User: The target is a bacterial DUF3293 domain-containing protein: MMNTIYLNTHFKSEANINDWPNDFAIITAYATTGEYWSEQQNKTADSALEGELKEHFNWVKRITGYSPQSGHSEPGWAVNSDWSQACDIGVQFKQDAIYYVSNNILTVSYCDERRKEVYVGKFLERLTHCGG

The starting minibinder is: GLKTYKLPAEDAFAEAVFVRNENGKGYFLIFVDEDGEVTLDAKKLKAKNKKQKAALKQFKKAVKELEKKDPDAKKVKKLIEKLIKILEQ

In silico complex, binder last:
């Protein structure tokens, strides 16, 4: 069963992004639930993810996932990969799940062998811009 | 594209199904909330195997029922349940 915390996630963008692709993934490299990493370990993993994404993709933007209920947040990256690539990258960076947007439809997918994908909601309804 | 429908609130049920095809490009969504709002969306889905063909057939039947002047919510629910059963294999 999908962890309900993934179903409640919202997003904050740092910049006023106005060129969202129709299809893109949102991926974090921060420590997964149940693991404790130092701030430096998280930042090192985040920089490695940024580098990997920018080496292979031409649209990579900073985005932060957060819980409206708890206020917990984790920085991540929006990237114009396809869905299967995003799941592979999630595995590479030791993530339980990645998010994907398909024409404003937001889903979450476990990265495991089944690659289960579950509807979350509409992406733009869950997006807040920095500075607003 | 995105289409919305309304079922009577007394017959409403909550259910969501999202299917992505093997190449990652095509999909369909059917989402029903507890207020009876139905959201449908589909893009470039080409069924590549027997499971997807059966699922797509049930999706299309649900769409056809929802397009009626007075859709039968119980029939829609049964079609969605059959769709889920096919996908759960």
């Amino acid at each position: 069963m999908m962890n309900t915390i993934y179903l409640n996630t919202h997003f904050k963008s740092e910049a006023n992004i106005n060129d969202w692709p129709n299809d893109f993934a949102i991926i974090t490299a921060y420590a997964t639930t149940g693991e404790y990493w130092s701030e430096q370990q998280n930042k090192t993993a985040d920089s490695a993810l940024e580098g990997e994404l920018k080496e292979h993709f031409n649209w990579v933007k900073r985005i932060t996932g957060y819980s409206p209920q708890s206020g917990h947040s984790e920085p991540g990256w929006a990237v114009n990969s396809d869905w299967s690539q995003a799941c592979d990258i999630g595995v590479q960076f030791k993530q339980d799940a990645i998010y994907y947007v398909s024409n404003n439809i937001l889903t979450v997918s476990y990265c495991d062998e089944r690659r289960k994908e579950v509807y979350v909601g509409k992406f733009l309804e869950r997006l807040t811009h920095c500075g607003g | 594209g995105l289409k919305t429908y309304k079922l009577p609130a007394e017959d409403a049920f909550a259910e969501a199904v999202f299917v992505r095809n093997e190449n990652g490009k095509g999909y369909f969504l059917i989402f029903v909330d507890e207020d009876g709002e139905v959201t449908l969306d589909a893009k470039k889905l080409k069924a590549k195997n027997k499971k997807q063909k059966a699922a797509l057939k049930q999706f299309k039947k649900a769409v056809k029922e929802l397009e009626k002047k007075d859709p039968d919510a119980k029939k829609v629910k049964k079609l969605i349940e059959k769709l889920i059963k096919i996908l759960e294999q």

Advisor: All structures and binding outcomes here come from computational prediction, not from measurement.

User: Is the binder's A16->G/L29->E mutant expected to keep, gain or lose binding?

Advisor: It is likely to lose a great deal, so the starting design remains the reference. In the binder's sheet, L29 on strand 3 rests against target I105 and Y119, while A16 on strand 2 grazes Y119. The mutant has no reliable docked position. Glutamate may suit that hydrophobic patch poorly, and glycine may loosen the strand, but the effects cannot be separated.

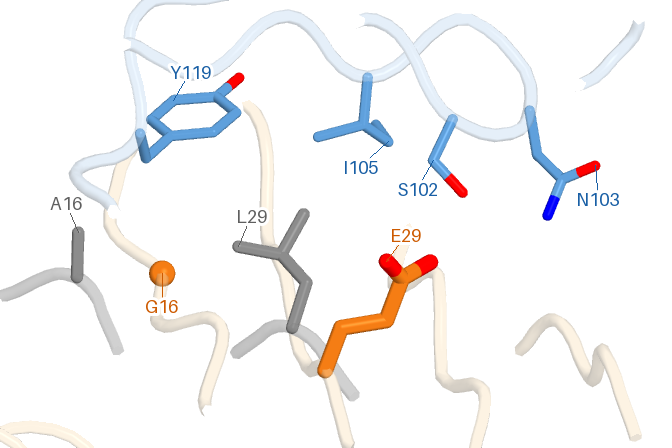
Binder substitutions A16->G/L29->E near target S102, N103, I105 and Y119, with old side chains gray, new ones orange and target residues blue. In every panel, a dashed line is a polar contact in that particular model; the text follows the consensus of the predictions, so the two can differ.

User: What is the expected affinity change for E37->T?

Advisor: A predicted decrease, so it is not kept. Binder E37, on strand 4, has no stable contact with the target, yet with threonine there the model cannot place the binder with confidence. The contacts do not explain this.

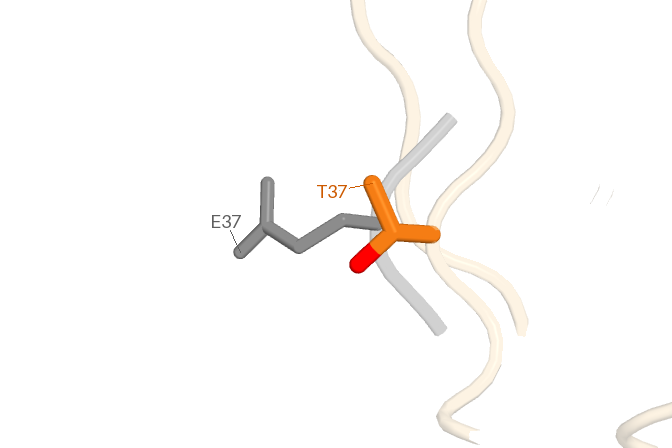
Binder E37->T, with no target residue near enough to draw.

User: How does binding shift, if at all, with L29->Y?

Advisor: It shifts downward in the prediction. Tyrosine still meets target I105 but gives up leucine's contact with Y119, and binder Y27 and D41 both lose their packing against I105. The larger, more polar ring probably fits this patch less well and disturbs its neighbours. L29 stays.

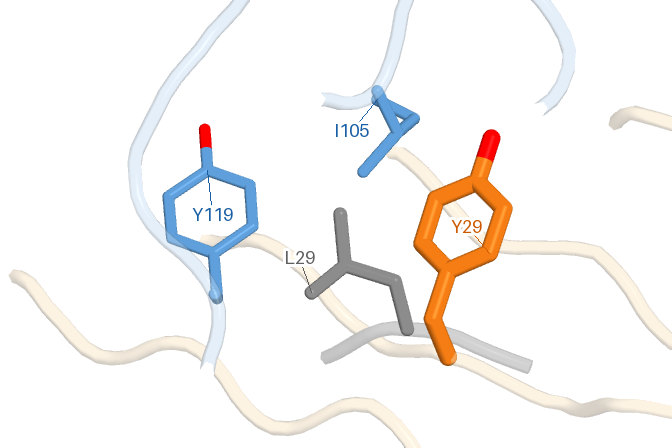
Binder L29->Y beside target I105 and Y119.

User: Should R20->Y/F31->I keep, gain or lose binding?

Advisor: A large loss is predicted, with no dependable bound arrangement. Binder R20, on strand 2, lies against target W83, Y100 and E117, hydrogen bonds to S102 and forms a salt bridge with E117. Binder F31, on strand 3, leans on target Y119. Tyrosine cannot supply arginine's charge, a plausible cause, though the smaller side chain at 31 may also matter.

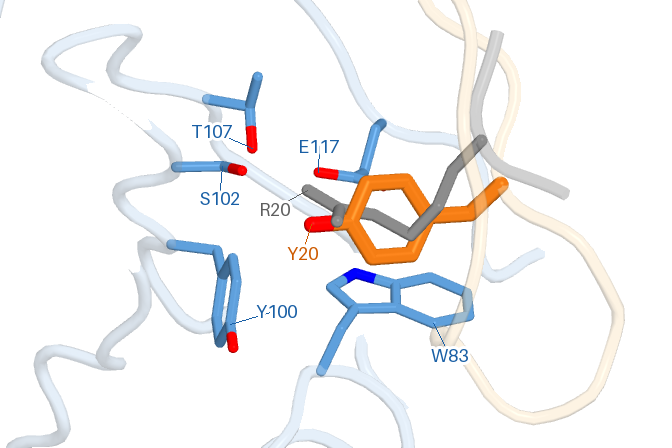
Binder R20->Y among target W83, Y100, S102, T107 and E117.

User: What affinity change is expected for R20->F/D41->Y?

Advisor: A large predicted decrease, and the docking becomes uncertain. Phenylalanine can form neither the salt bridge nor the hydrogen bond of binder R20. On strand 4, binder D41 sits against target I105, where a bulky tyrosine might crowd the interface. Either substitution could be responsible, and neither is kept.

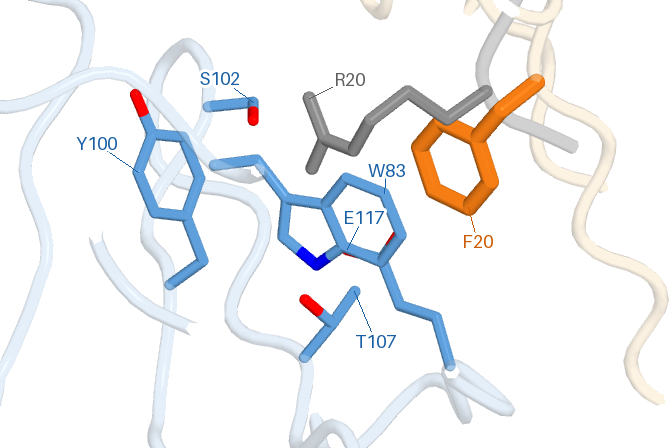
Binder R20->F, overlaid on the reference's pose, with target W83, Y100, S102, T107 and E117.

User: Which way, if any, does L45->F move binding?

Advisor: Upward, by the prediction, and this mutant becomes the reference. Position 45 lies in a binder loop, and neither leucine nor phenylalanine engages the target steadily. Binder R20 even loses its packing on target Y100. The ring might improve the binder's internal packing, but the contacts do not account for the gain.

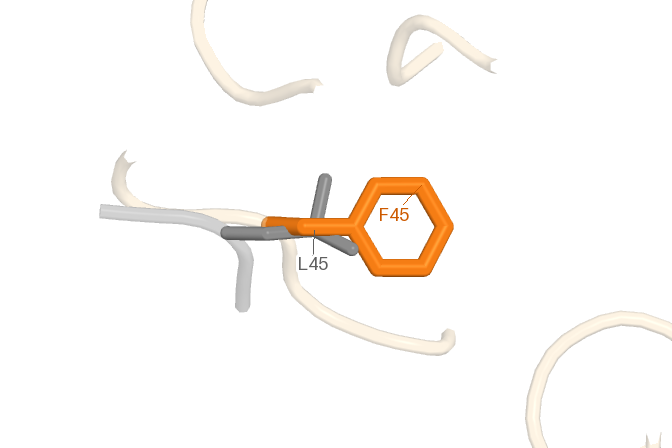
Binder L45->F, with no target residue within drawing range.

User: Is A62->V likely to keep, gain or lose binding?

Advisor: It is predicted to lose binding and is set aside. Position 62 is in the binder's first helix, with no lasting target contact before or after. Valine is bulkier and less suited to helices than alanine, but nothing at the interface explains the result.

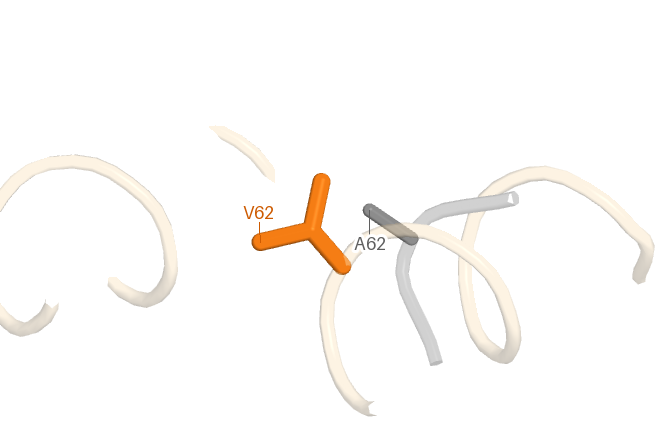
Binder A62->V, with no target residue close enough to show.

User: What is the expected change in affinity for A42->T/I84->E?

Advisor: A predicted increase, so both substitutions join the reference. Binder position 42 is on strand 4 and position 84 on the second helix, and neither holds a contact with the target in either design. Threonine generally suits strands and glutamate helices, so the benefit may come through the fold, though neither can be credited alone.

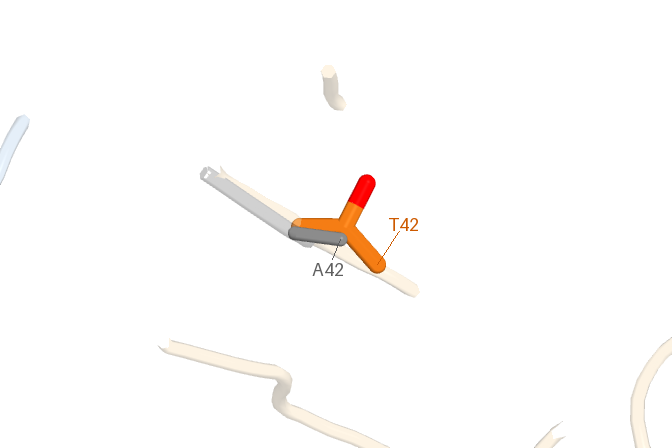
Binder A42->T, with no target residue near enough to appear.

User: Does binding shift with T4->E?

Advisor: It shifts upward in the model, making this the new reference. Binder T4, on strand 1, has no steady partner, whereas glutamate just brushes target K122. Meanwhile, binder K25 packs against target D23 and takes over the salt bridge that binder K43 made with it. The opposite charges of E4 and K122 may help, though their contact is marginal.

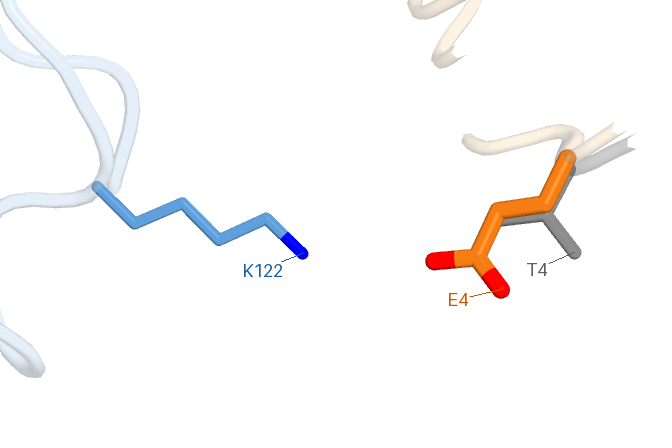
Binder T4->E near target K122.

User: Would A16->L/F18->M/R20->Q/E22->D keep, gain or lose binding?

Advisor: It is expected to lose heavily, and no trustworthy complex emerges. In the reference, binder A16 packs on target Y119, F18 on strand 2 covers target I105, T107 and E117, and the loop residue E22 touches target W83. Binder R20 has its full set of contacts, Y100 included. Losing both the flat ring at 18 and the charge at 20 plausibly matters, but no single substitution can be blamed.

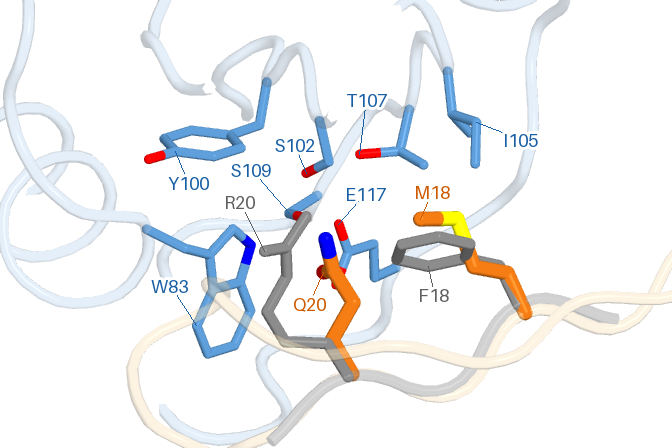
Binder F18->M/R20->Q, overlaid on the reference's pose, with target W83, Y100, S102, I105, T107, S109 and E117.

User: What change in affinity is expected from E81->K?

Advisor: A predicted decrease, so E81 stays. This position on the binder's second helix makes no steady target contact with either charge. Binder K25 loses its packing and salt bridge with target D23, and the bridge returns to binder K43. That reverses the swap seen with T4->E, though it is not shown to be the cause.

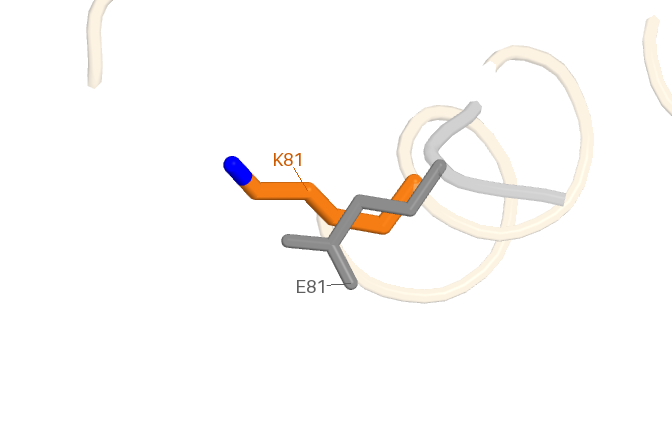
Binder E81->K, with no target residue close enough to draw.

User: How, if at all, does F18->S/Y27->F shift binding?

Advisor: Sharply downward in the prediction, with no convincing docking. Binder Y27, on strand 3, packs against target S102 and I105 and hydrogen bonds to N103. Phenylalanine keeps the ring but lacks the hydroxyl, while serine at 18 is too small to span target I105, T107 and E117. Both losses may contribute.

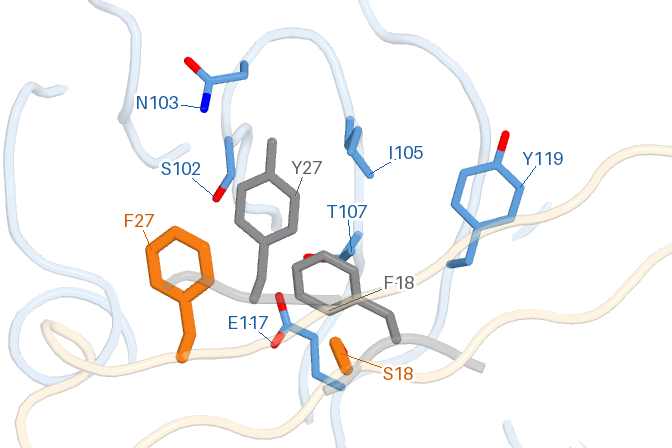
Binder F18->S/Y27->F facing target S102, N103, I105, T107, E117 and Y119.

User: Is F18->A/L29->Q expected to keep, gain or lose binding?

Advisor: It is likely to lose much of it, and the model finds no secure placement. Binder F18 and L29 both press on target I105, with F18 also reaching T107 and E117, and L29 reaching Y119. Shrinking one and making the other polar probably strips away much of the hydrophobic core of the interface.

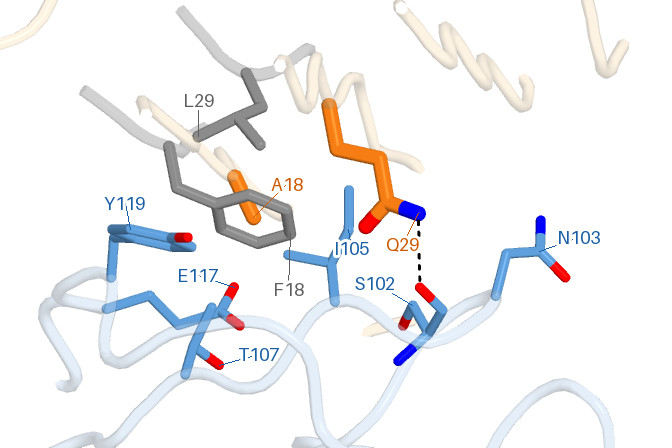
Binder F18->A/L29->Q facing target S102, N103, I105, T107, E117 and Y119.

User: What is the expected affinity change for N21->A/F31->K/E37->T/A62->V?

Advisor: A predicted increase, and all four enter the reference. Binder K31 packs on target Y119 as F31 did, presumably because lysine's long carbon chain can lie along the ring. Loop position 21 and positions 37 and 62 make no steady target contact before or after. Binder R20 stops packing on target E117 but keeps the salt bridge, and binder K25 lets go of target D23.

The contacts do not explain the gain. E37->T and A62->V each fare worse alone in earlier references, so either their effects depend on context or the other substitutions outweigh them.

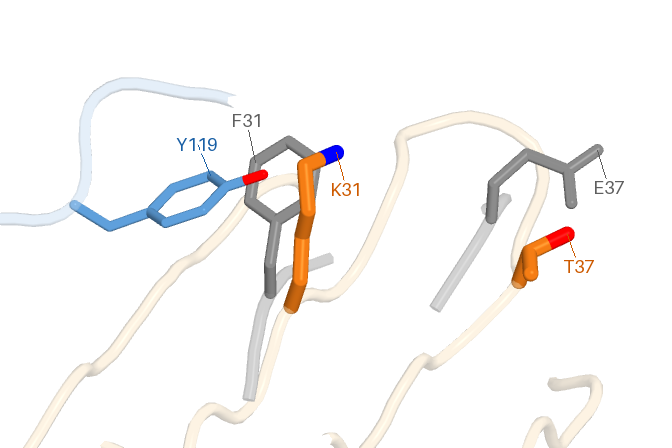
Binder F31->K/E37->T, shown with target Y119.

User: Is there any shift in binding with A16->K/R20->K?

Advisor: A steep downward one is predicted, and the binder's position becomes unreliable. Lysine at 20 keeps the charge but lacks arginine's flat, branched tip, which may be needed to reach target S102 and E117 while lying against W83 and Y100. Lysine at 16 also adds bulk and charge where alanine meets target Y119, so arginine's role is not isolated.

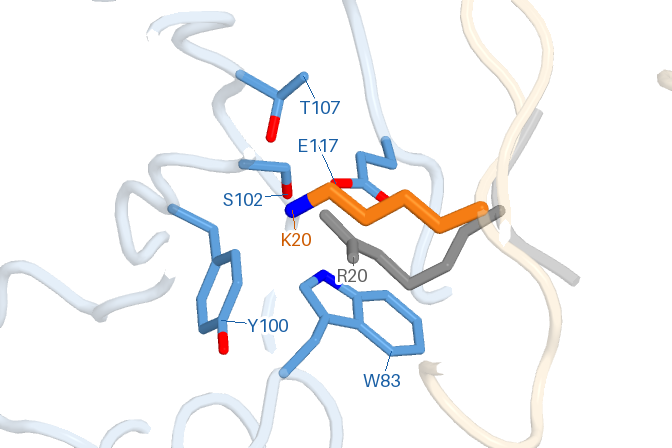
Binder R20->K, overlaid on the reference's pose, with target W83, Y100, S102, T107 and E117.

User: Will R20->K/Y27->E/L29->P/D41->Q keep, gain or lose binding?

Advisor: A major loss is expected, with no credible bound structure. Binder Y27, L29 and D41 all pack on target I105, and all change along with R20. Glutamate removes the ring at 27, and proline at 29 removes a backbone hydrogen bond donor, probably disrupting the sheet. Their separate contributions are unknown.

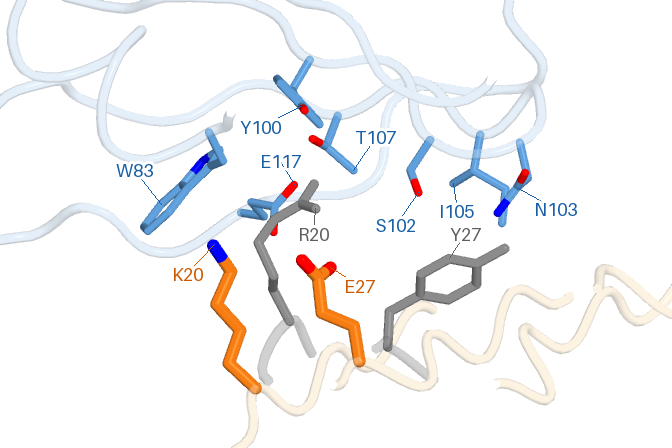
Binder R20->K/Y27->E with target W83, Y100, S102, N103, I105, T107 and E117.

User: What affinity change is predicted for F18->Y/V19->F/L29->Y/D41->S?

Advisor: A large predicted decrease, without a well-defined docking. Binder F18, L29 and D41 surround target I105, while V19 on strand 2 has no steady target contact. L29->Y is already unfavorable alone in the starting design. An added hydroxyl at 18, a ring at 19 and a shorter side chain at 41 may compound that.

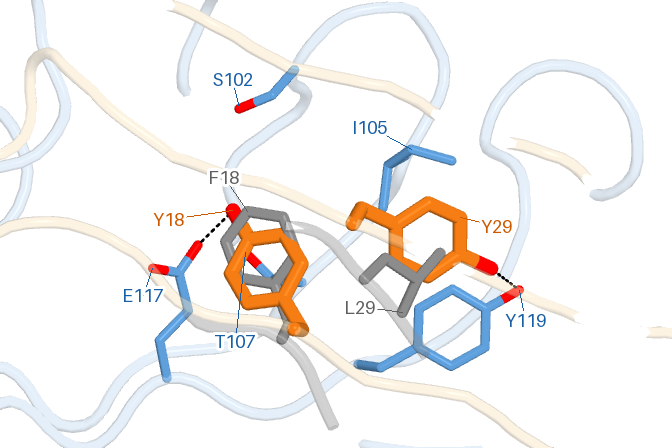
Binder F18->Y/L29->Y near target S102, I105, T107, E117 and Y119.

User: How does A16->P/R20->Q/Y27->D/K43->L shift binding, if at all?

Advisor: Far downward in the prediction, leaving the complex uncertain and the reference unchanged. Proline may distort the binder strand where A16 meets target Y119, glutamine cannot form R20's salt bridge with target E117, and aspartate lacks the ring Y27 sets against target S102 and I105. Binder K43, on strand 4, only skims target D23 and N103, so it seems a less likely cause.

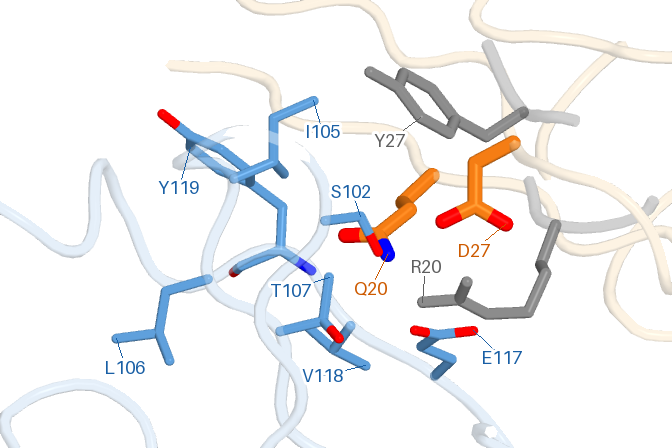
Binder R20->Q/Y27->D, overlaid on the reference's pose, with target S102, I105, L106, T107, E117, V118 and Y119.

User: Which design is best overall?

Advisor: The one carrying T4->E/N21->A/F31->K/E37->T/A42->T/L45->F/A62->V/I84->E. It is predicted to bind far better than the start, with a confidently modelled interface.

Its sequence is: GLKEYKLPAEDAFAEAVFVRAENGKGYFLIKVDEDGTVTLDTKKFKAKNKKQKAALKQFKKVVKELEKKDPDAKKVKKLIEKLEKILEQ

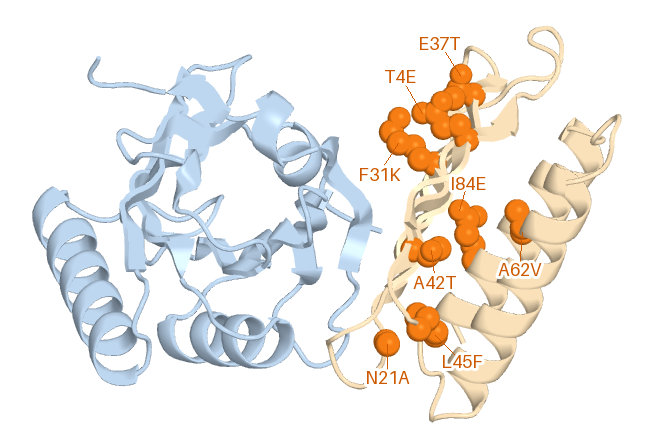
The whole final complex, with the target pale blue, the binder pale orange and side chains that differ from the start as orange spheres.

User: What does this target want from a binder?

Advisor: The predictions favor a sheet that covers target I105 with binder F18, Y27, L29 and D41. That means an aromatic ring at 18 reaching target T107 and E117, a tyrosine at 27 hydrogen bonding to target N103, and a compact hydrophobic leucine at 29 extending to target Y119. That tyrosine also meets a small alanine at binder position 16 and either phenylalanine or lysine at 31. Binder R20 supplies the polar anchor, packing on target W83 and Y100 while bonding to S102 and E117.

The predictions argue against shrinking the core side chains, making them more polar, or putting proline in the strands. Every mutant altering binder position 16, 18, 20, 27, 29 or 41 fares worse, although only L29->Y is tested alone. The predicted gains come with that core left intact, mostly alongside substitutions that make little or no contact with the target.